# A nanobody against a helical site on a DUF2508 protein

A phenylalanine, with a histidine a helical turn before it and an aspartate just after, was the landmark of a mostly helical site on a DUF2508 domain-containing protein from Eubacteriales. This protein was the target for a 120-residue nanobody (VHH), the binder.

Target sequence: MRRKKDSLYQAKQELLREIEEVKTSLAIAHSNFDNVNDPDLVDSCIYEMTAIQYKYKYLLRRMRQFEGESTPMRSIR

Starting binder: DVQLVESGGGLVQPGGSLRLSCAASGDTISGKYMGWYRQAPGKQRELVATILSSGSTKYADSVKGRFTISRDNAKNTVYLQMNSLRPEDTAVYYCNALDFRGPILIGQYWGQGTLVTVSS

Predicted structure:
């Protein structure tokens, strides 16, 4: 009977974990940009940060959708 | 958003000096990562100099000791002082701004460029 809440809880916990992983990746990418020594790699660092930010934005939107549901229409997902 | 307009390019003899300016409007440069890039005909754009949000500067090896990046926050302007110019410094020079909120890049802005020609 409590297994249904466990499934929703597990899905939310996985999303939270993904968000923390992306935040860590973004901090690392920003540090790489701050410390880049080779001028040919500067644009690569900027593109990398940008890509990670798009994933971060997506995950934050997913979390807002998850938290905003008062009726679990999308919980079937 | 910030708009960037470069000026100060021109024709100069080898060994000469120029000072490029990058005037910003619409937002402050304070706290932004500012940089100068250049692109010679047929070559990839390359970093010349940056000034980080900490105030530290970094330079490409080819310009170290000859070029100096600086900022004047009161005038909302970034400068590139170029000394001991060489023909290989001939390029269009672009100003760049990166705006961060923590580790998040919230904006990247470019100017239109200013041409520097070093020729005898």
């Amino acid at each position: 009977m409590r297994r249904k809440k466990d499934s929703l809880y597990q899905a939310k916990q996985e999303l939270l974990r993904e968000i923390e992983e992306v935040k860590t990746s973004l901090a690392i990418a920003h540090s790489n940009f701050d410390n880049v020594n080779d001028p040919d790699l500067v644009d690569s660092c900027i593109y990398e940060m940008t890509a990670i930010q798009y994933k971060y934005k997506y995950l934050l939107r997913r979390m807002r959708q998850f938290e905003g549901e008062s009726t679990p229409m999308r919980s079937i997902r | 958003d910030v708009q960037l307009v470069e000026s100060g390019g021109g024709l100069v003899q080898p060994g000469g000096s120029l000072r490029l300016s990058c005037a910003a409007s619409g937002d402050t440069i304070s706290g932004k990562y500012m940089g100068w890039y250049r692109q010679a005909p047929g070559k990839q754009r390359e970093l010349v100099a940056t000034i980080l949000s900490s105030g530290s500067t970094k330079y490409a090896d080819s310009v170290k000791g000859r070029f100096t990046i600086s900022r004047d926050n009161a005038k909302n302007t970034v400068y590139l002082q170029m000394n001991s110019l060489r023909p290989e410094d001939t390029a269009v020079y672009y100003c760049n701004a990166l705006d961060f909120r923590g580790p998040i890049l919230i904006g990247q802005y470019w100017g239109q460029g200013t041409l520097v020609t070093v020729s005898s």

All structures and binding changes described here were computed predictions, not experimental observations. Each variant was made from, and compared with, the best design so far, called the template. Residues are numbered sequentially along each chain, not by an antibody scheme, and mutations always refer to the binder.

## 1. G102S

The first mutation gave a small polar side chain to G102 in CDR3, the binder's third recognition loop. The starting design had no reliable pose on the target, so the glycine had no known partner. Next to this template, the G102S variant was predicted to bind worse.

Its pose was also uncertain, leaving no contacts to explain the loss. Glycine allows backbone angles that other residues find costly, and the loop may have needed that freedom.

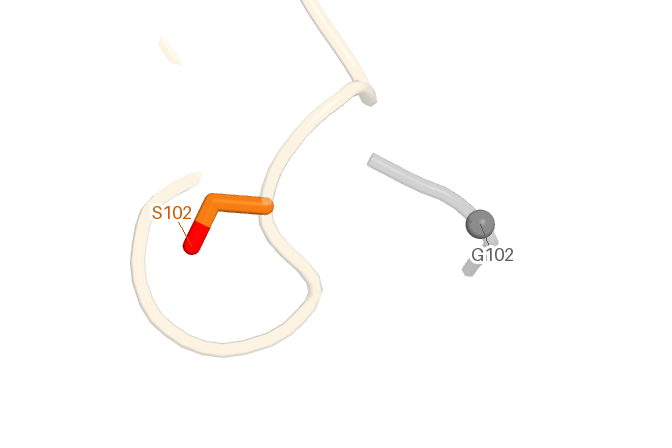
G102S, with the old binder laid onto the new pose and no target residue near enough to draw; close-ups show old side chains in gray, new ones in orange and target residues in blue. In every panel, a dashed line is a polar contact in that particular model; the description keeps to bonds found in a majority of the models.

## 2. Y33K and P103S

Lysine replaced Y33 in CDR1, and serine replaced P103 in CDR3. Neither original residue could be placed against the target with confidence. Together, the mutations left predicted binding about where it was.

No dependable pose emerged. Either both changes mattered little or their effects offset each other, and the template stayed as it was.

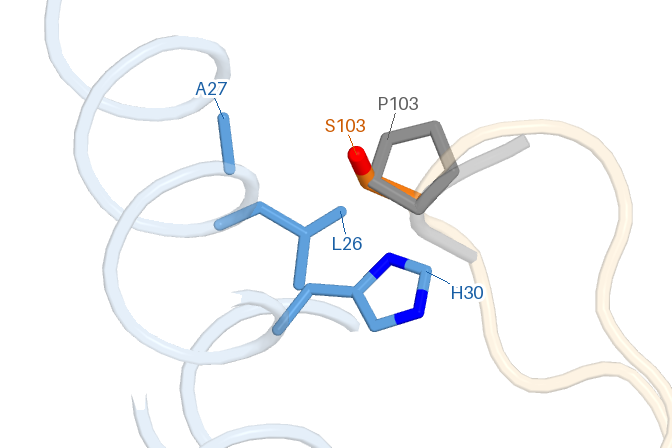
P103S, with target residues L26, A27 and H30.

## 3. Y33F

This mutation kept the ring of the binder's Y33, whose contacts were still undefined, and removed only its hydroxyl. The Y33F variant was expected to bind less tightly than the template.

The complex remained unresolved. A lost hydrogen bond would be an incomplete explanation, since the preceding variant had given up the whole tyrosine without a net cost.

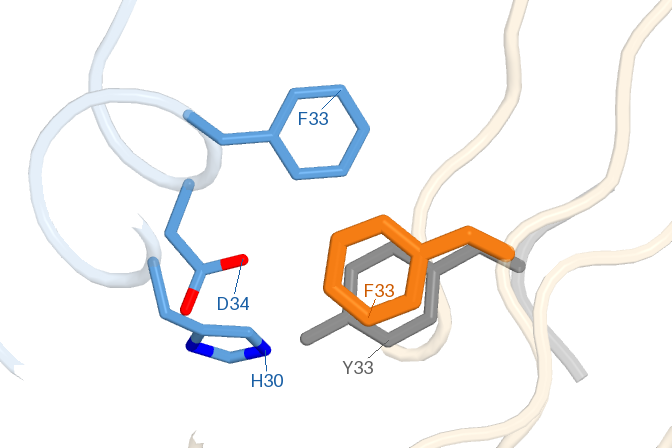
Y33F in the binder, with the target's H30, F33 and D34.

## 4. P103S

Serine now replaced P103 alone, freeing the backbone from a proline ring that had no established partner. The variant was judged likely to bind about as well as the template.

Again the model settled on no pose. The result suggested that proline's rigidity was dispensable here, and that Y33K had also been roughly neutral in the earlier pair.

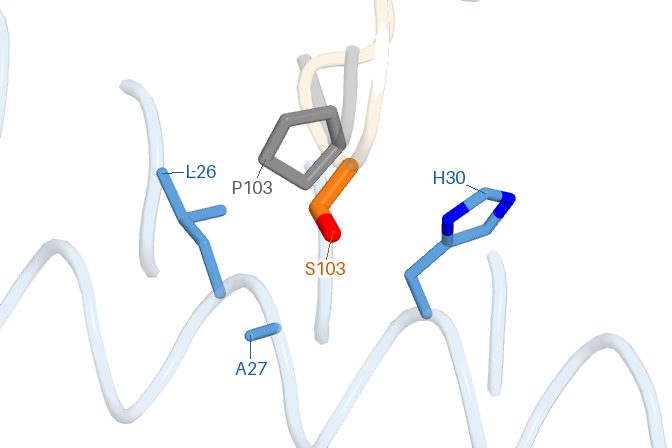
P103S, shown with the target's L26, A27 and H30.

## 5. P103L

The same unplaced proline was exchanged for leucine, a larger hydrophobic residue. Compared with the template, the P103L variant bound equally well in the prediction.

This time contacts could be assigned: leucine lay against the target's L26, A27 and H30. That largely nonpolar patch was a plausible match for an aliphatic side chain, but the fit brought no predicted advantage, and the mutation was not kept.

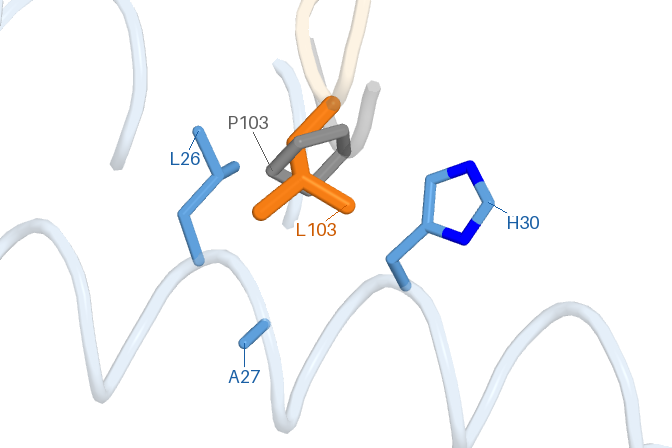
P103L beside L26, A27 and H30 of the target.

## 6. F100Q

F100 in CDR3 had no defined contacts in the template. Changing it to glutamine, which traded an aromatic ring for a polar amide, shifted predicted binding unfavorably.

The variant lacked a trustworthy pose, so any reason was tentative. The ring may have supplied nonpolar surface that glutamine could not replace.

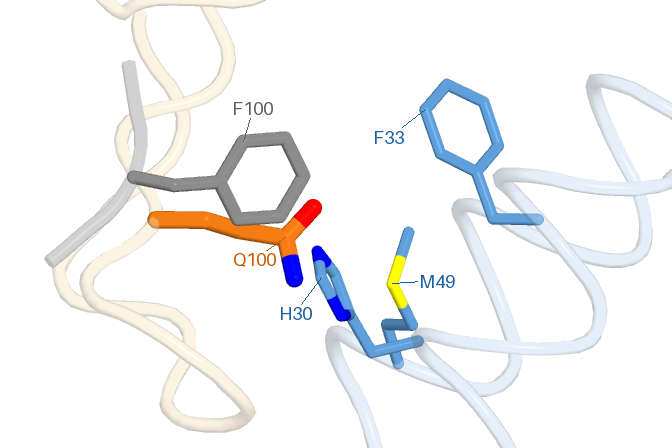
F100Q, with target residues H30, F33 and M49.

## 7. I104V

Valine shortened I104, another CDR3 residue without known partners, by one carbon. The I104V variant was expected to bind as well as the template.

Its placement stayed uncertain. The extra carbon apparently contributed little, and the starting design remained the template.

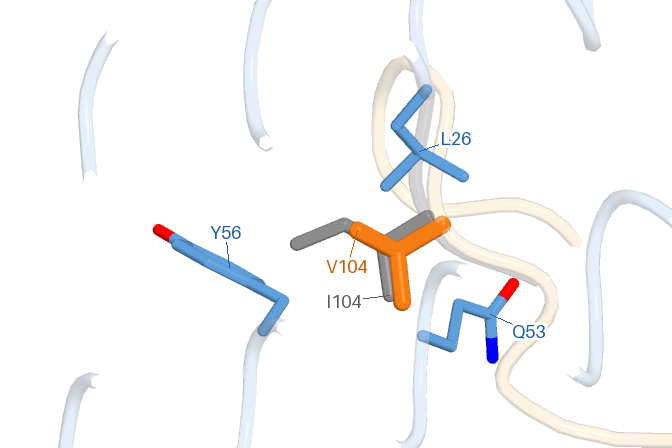
I104V, with target residues L26, Q53 and Y56.

## 8. L52K

In CDR2, a long, positively charged lysine replaced L52, for which no contact had been established. The model indicated that this variant was likely to bind more avidly than the template.

The binder now had a defined pose, in which K52 rested against the target's D34 and formed a salt bridge with it. The site carried several aspartates, and lysine offered a complementary charge that leucine could not, which probably helped to position the binder. L52K was carried forward.

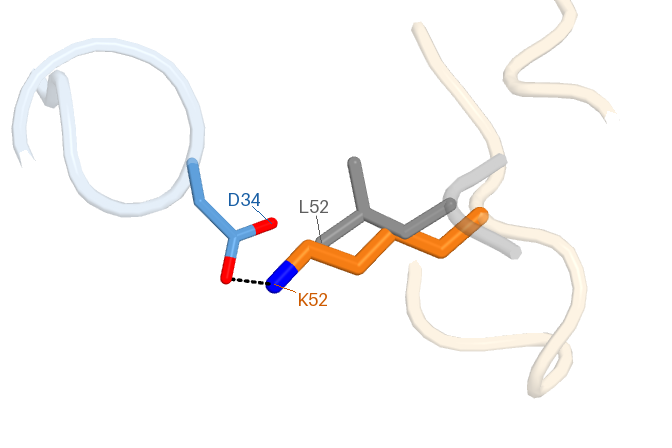
L52K and the target's D34.

## 9. K58L

K58, also in CDR2, donated a hydrogen bond to the backbone of the target's V36. It was changed to leucine. Next to the template, the K58L variant was predicted to bind far better.

L58 nestled against V36 and N37 in the target's loop. Elsewhere, the binder's framework residue Y37 gained packing against target D43, while the salt bridge from K52 disappeared. Covering the loop with a nonpolar side chain seemed to be worth more than the polar interactions surrendered, perhaps because lysine is costly to strip of water. The design bearing L52K and K58L became the template.

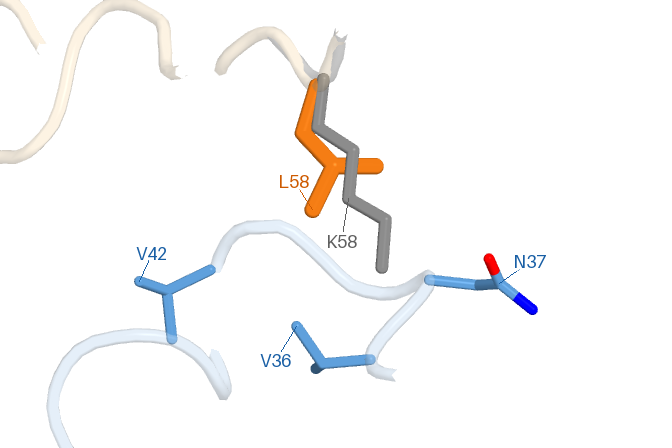
K58L, with the old binder laid onto the new pose and target residues V36, N37 and V42 drawn.

## 10. G102S

Serine was tried again at G102, which in the current template only grazed the target's H30. Placed in this background, G102S shifted predicted binding sharply for the worse.

The serine made no steady contact, and neighboring P103 lost its packing on target H30. New contacts did not compensate: the binder's Y33 packed against target D34, K52 hydrogen-bonded to the backbone of target V36, and I104 reached target Y56. As in variant 1, glycine seemed to matter for the shape it allowed the loop.

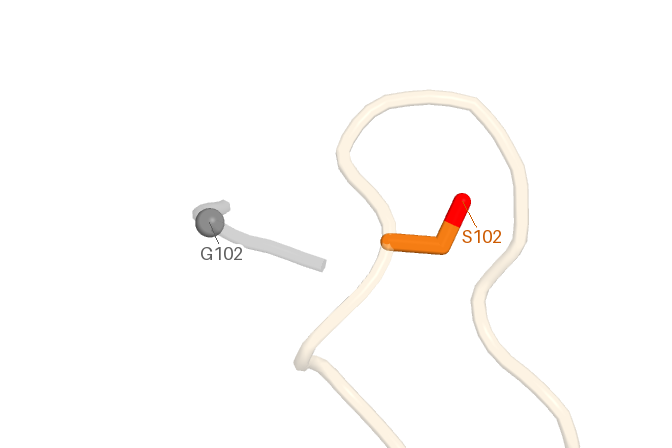
G102S, with the old binder laid onto the new pose and no target residue close enough to be shown.

## 11. L58Q and L105N

Two leucines became polar amides. L58 had packed against the target's V36 and N37, and L105 in CDR3 had hydrogen-bonded through its backbone to target Q53. The variant was expected to bind much less tightly than the template.

The model could no longer place the binder reliably. Losing nonpolar packing at position 58 would agree with variant 9, but L105N could equally have disturbed CDR3, and the two effects could not be separated.

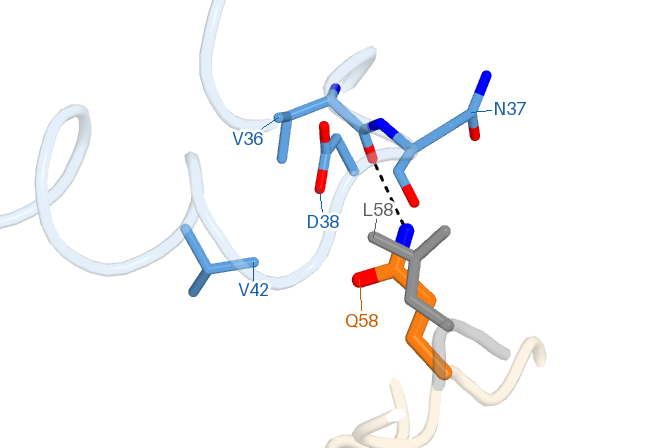
L58Q, with target residues V36, N37, D38 and V42.

## 12. G102Q and L105N

Both mutations fell in CDR3, where G102 had brushed the target's H30 and the backbone of L105 had bonded to target Q53. This variant was predicted to bind far less avidly than the template.

Q102 only skimmed target Q53, and N105 made glancing contact with Q53 and K57 in place of the hydrogen bond. The binder's F100 came off target F33, and P103 came off target H30. Gains by Y33 with target H30, and by K52 with target D34 and V36, did not make up the difference. The loop appeared to have been unseated, though either mutation could have been responsible.

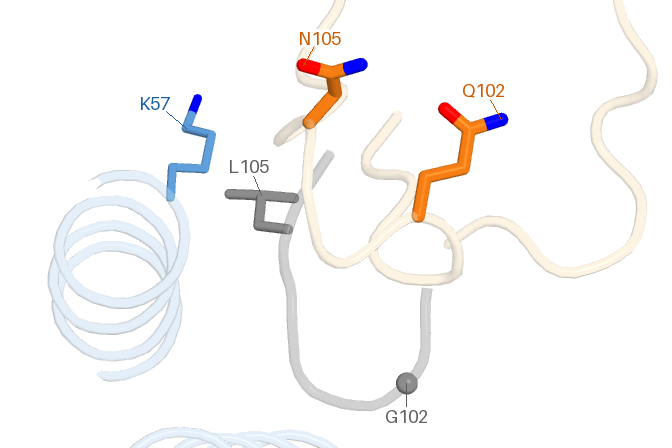
L105N and G102Q, with the old binder laid onto the new pose and the target's K57 drawn.

## 13. Y33V

The binder's Y33 packed against the target's F33 and hydrogen-bonded to D34. It was replaced with the much smaller valine. Beside the template, the Y33V variant was modelled as binding equally well.

Valine kept the packing on target F33, and K52 regained its salt bridge to D34, possibly offsetting the lost hydrogen bond. Neither ring nor hydroxyl seemed essential in this background, although that left the earlier Y33F result unexplained. The template retained its tyrosine.

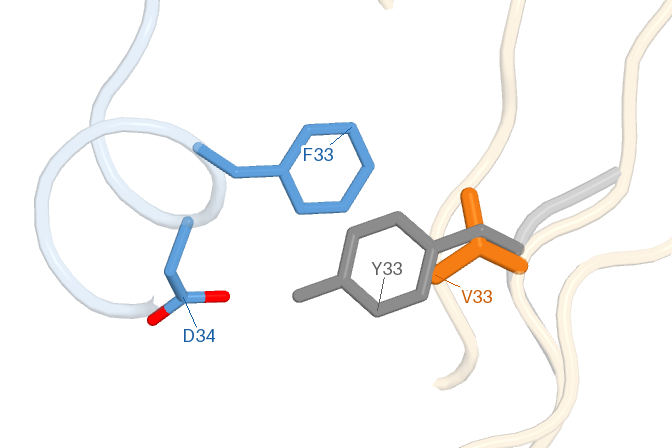
Y33V in the binder, with F33 and D34 of the target.

## 14. Y33S and L98I

Serine replaced the binder's Y33, the partner of target F33 and D34. Isoleucine replaced L98 in CDR3, which had packed against target F33 and I46. The pair moved predicted binding strongly in the unfavorable direction.

S33 still touched target F33 but made no hydrogen bond to D34, while I98 held only I46. K52 gained packing on target D34. Serine's small size and isoleucine's earlier branch point may together have left the target's phenylalanine poorly covered, but neither mutation was tested alone.

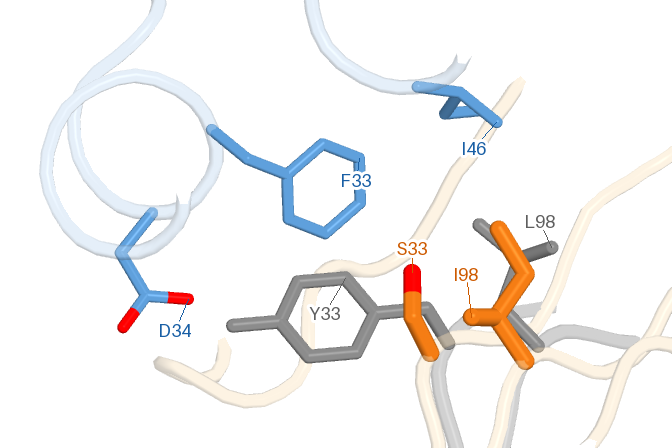
L98I and Y33S, with the target's F33, D34 and I46.

## 15. L58N and P103L

Asparagine replaced L58, which lay against the target's V36 and N37, and leucine replaced P103, which lay against H30. The variant was expected to bind far less tightly than the template.

N58 made only faint contact with target D34, V36 and N37, whereas L103 covered L26, A27 and H30. The binder's Y37 lost its hydrogen bond and packing with target D43 and met V42 instead. Binder E46 picked up target P39, and K52 picked up D34. Because P103L had been neutral alone, albeit in an earlier template, the shorter, polar residue at position 58 was the likelier cause.

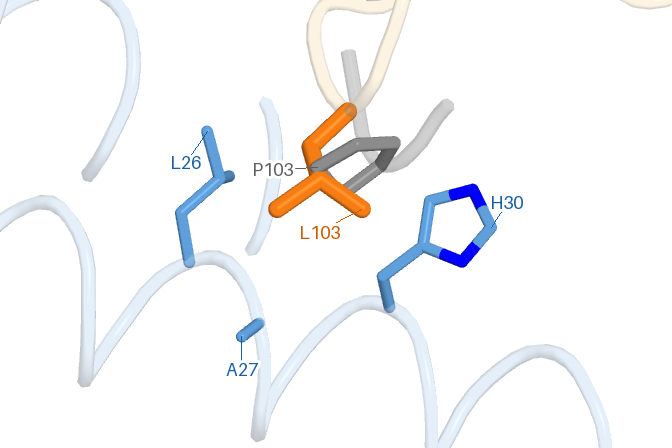
P103L, with the target's L26, A27 and H30.

## 16. Y33W and P103I

Tryptophan replaced the binder's Y33, in contact with target F33 and D34, and isoleucine replaced P103, in contact with target H30. By the model's estimate, the variant was likely to bind about as well as the template.

W33 packed against both of the tyrosine's partners without the hydrogen bond, and I103 spread over target L26, A27 and H30. Both positions seemed to have room for more bulk, but the broader contact gave no net predicted gain. Neither mutation was kept.

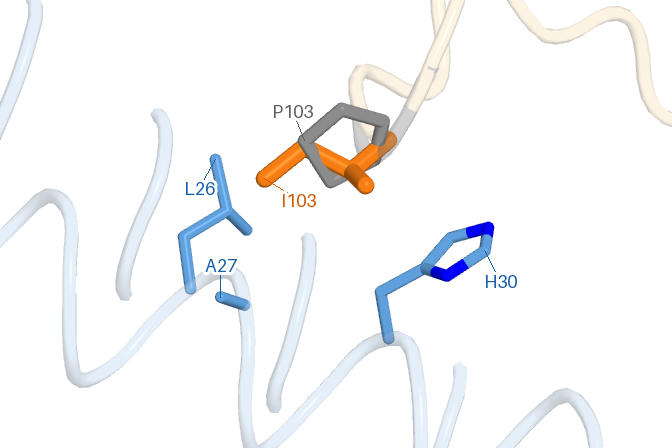
P103I against target residues L26, A27 and H30.

## 17. Y59I and Q108D

Y59 in CDR2, which barely reached the target's P39, became isoleucine. Q108 in CDR3, in marginal contact with target I46, became aspartate. Next to the template, this variant was predicted to bind better.

I59 still only grazed P39, and D108 had no steady partner. Elsewhere, K52 gained a hydrogen bond to the backbone of target V36. The contacts did not account for the improvement, since that bond had also appeared in poorer variants. Both mutations were carried forward, with neither singled out as the cause.

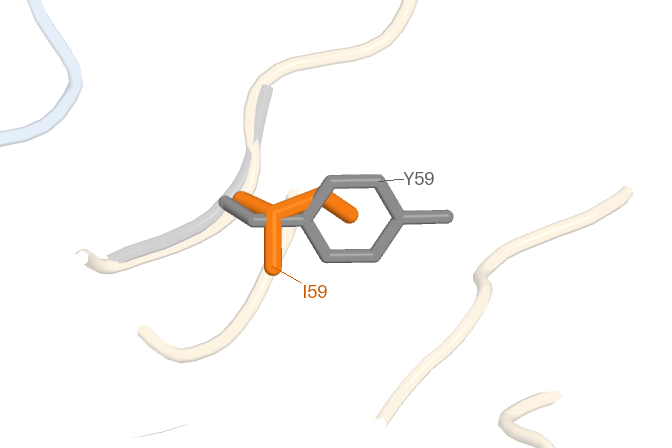
Y59I, with no target residue near enough to be drawn.

## What the target wanted from a binder

The best design combined L52K, K58L, Y59I and Q108D. It had a confidently modelled interface and was predicted to bind far better than the starting nanobody.

Final binder: DVQLVESGGGLVQPGGSLRLSCAASGDTISGKYMGWYRQAPGKQRELVATIKSSGSTLIADSVKGRFTISRDNAKNTVYLQMNSLRPEDTAVYYCNALDFRGPILIGDYWGQGTLVTVSS

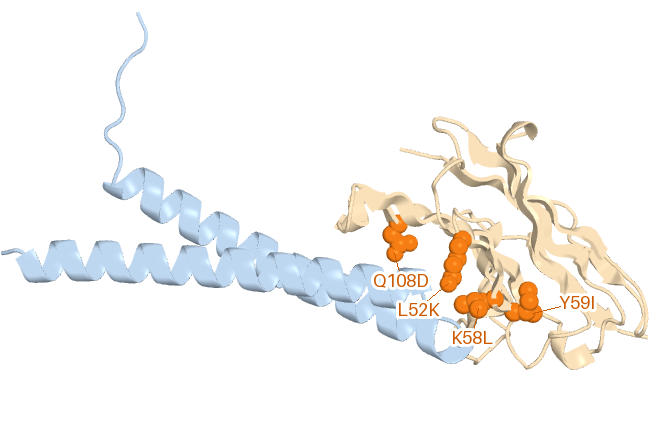
The whole final complex, with the target in pale blue, the binder in pale orange and the side chains that differ from the start as orange spheres.

The predictions most clearly favored two CDR2 residues. Leucine at position 58 covered the target's V36, N37 and P39, and did much better than lysine. Lysine at position 52 did better than leucine, and in the final model it hydrogen-bonded to the backbone of target D34 and V36, its salt bridge having come and gone along the way.

Around the target's F33, the models favored nonpolar packing from the binder's Y33, L98 and F100. Y33 also hydrogen-bonded to target D34, L98 reached I46, and F100 reached H30 and M49. Further along CDR3, P103 met target L26 and H30, and the backbone of L105 bonded to Q53. Positions 33 and 103 accepted several replacements without benefit.

The binder's framework contributed as well, with Y37 bonding to target D43 and L47 packing against P39 and V42. Binder D61 remained near target D40, a possible repulsion. None of these positions was varied.

The predictions argued for keeping glycine at position 102 and against glutamine at 100 or phenylalanine at 33. They also disfavored polar amides at positions 58 and 105 and the pairing of Y33S with L98I, although that evidence came only from double mutants.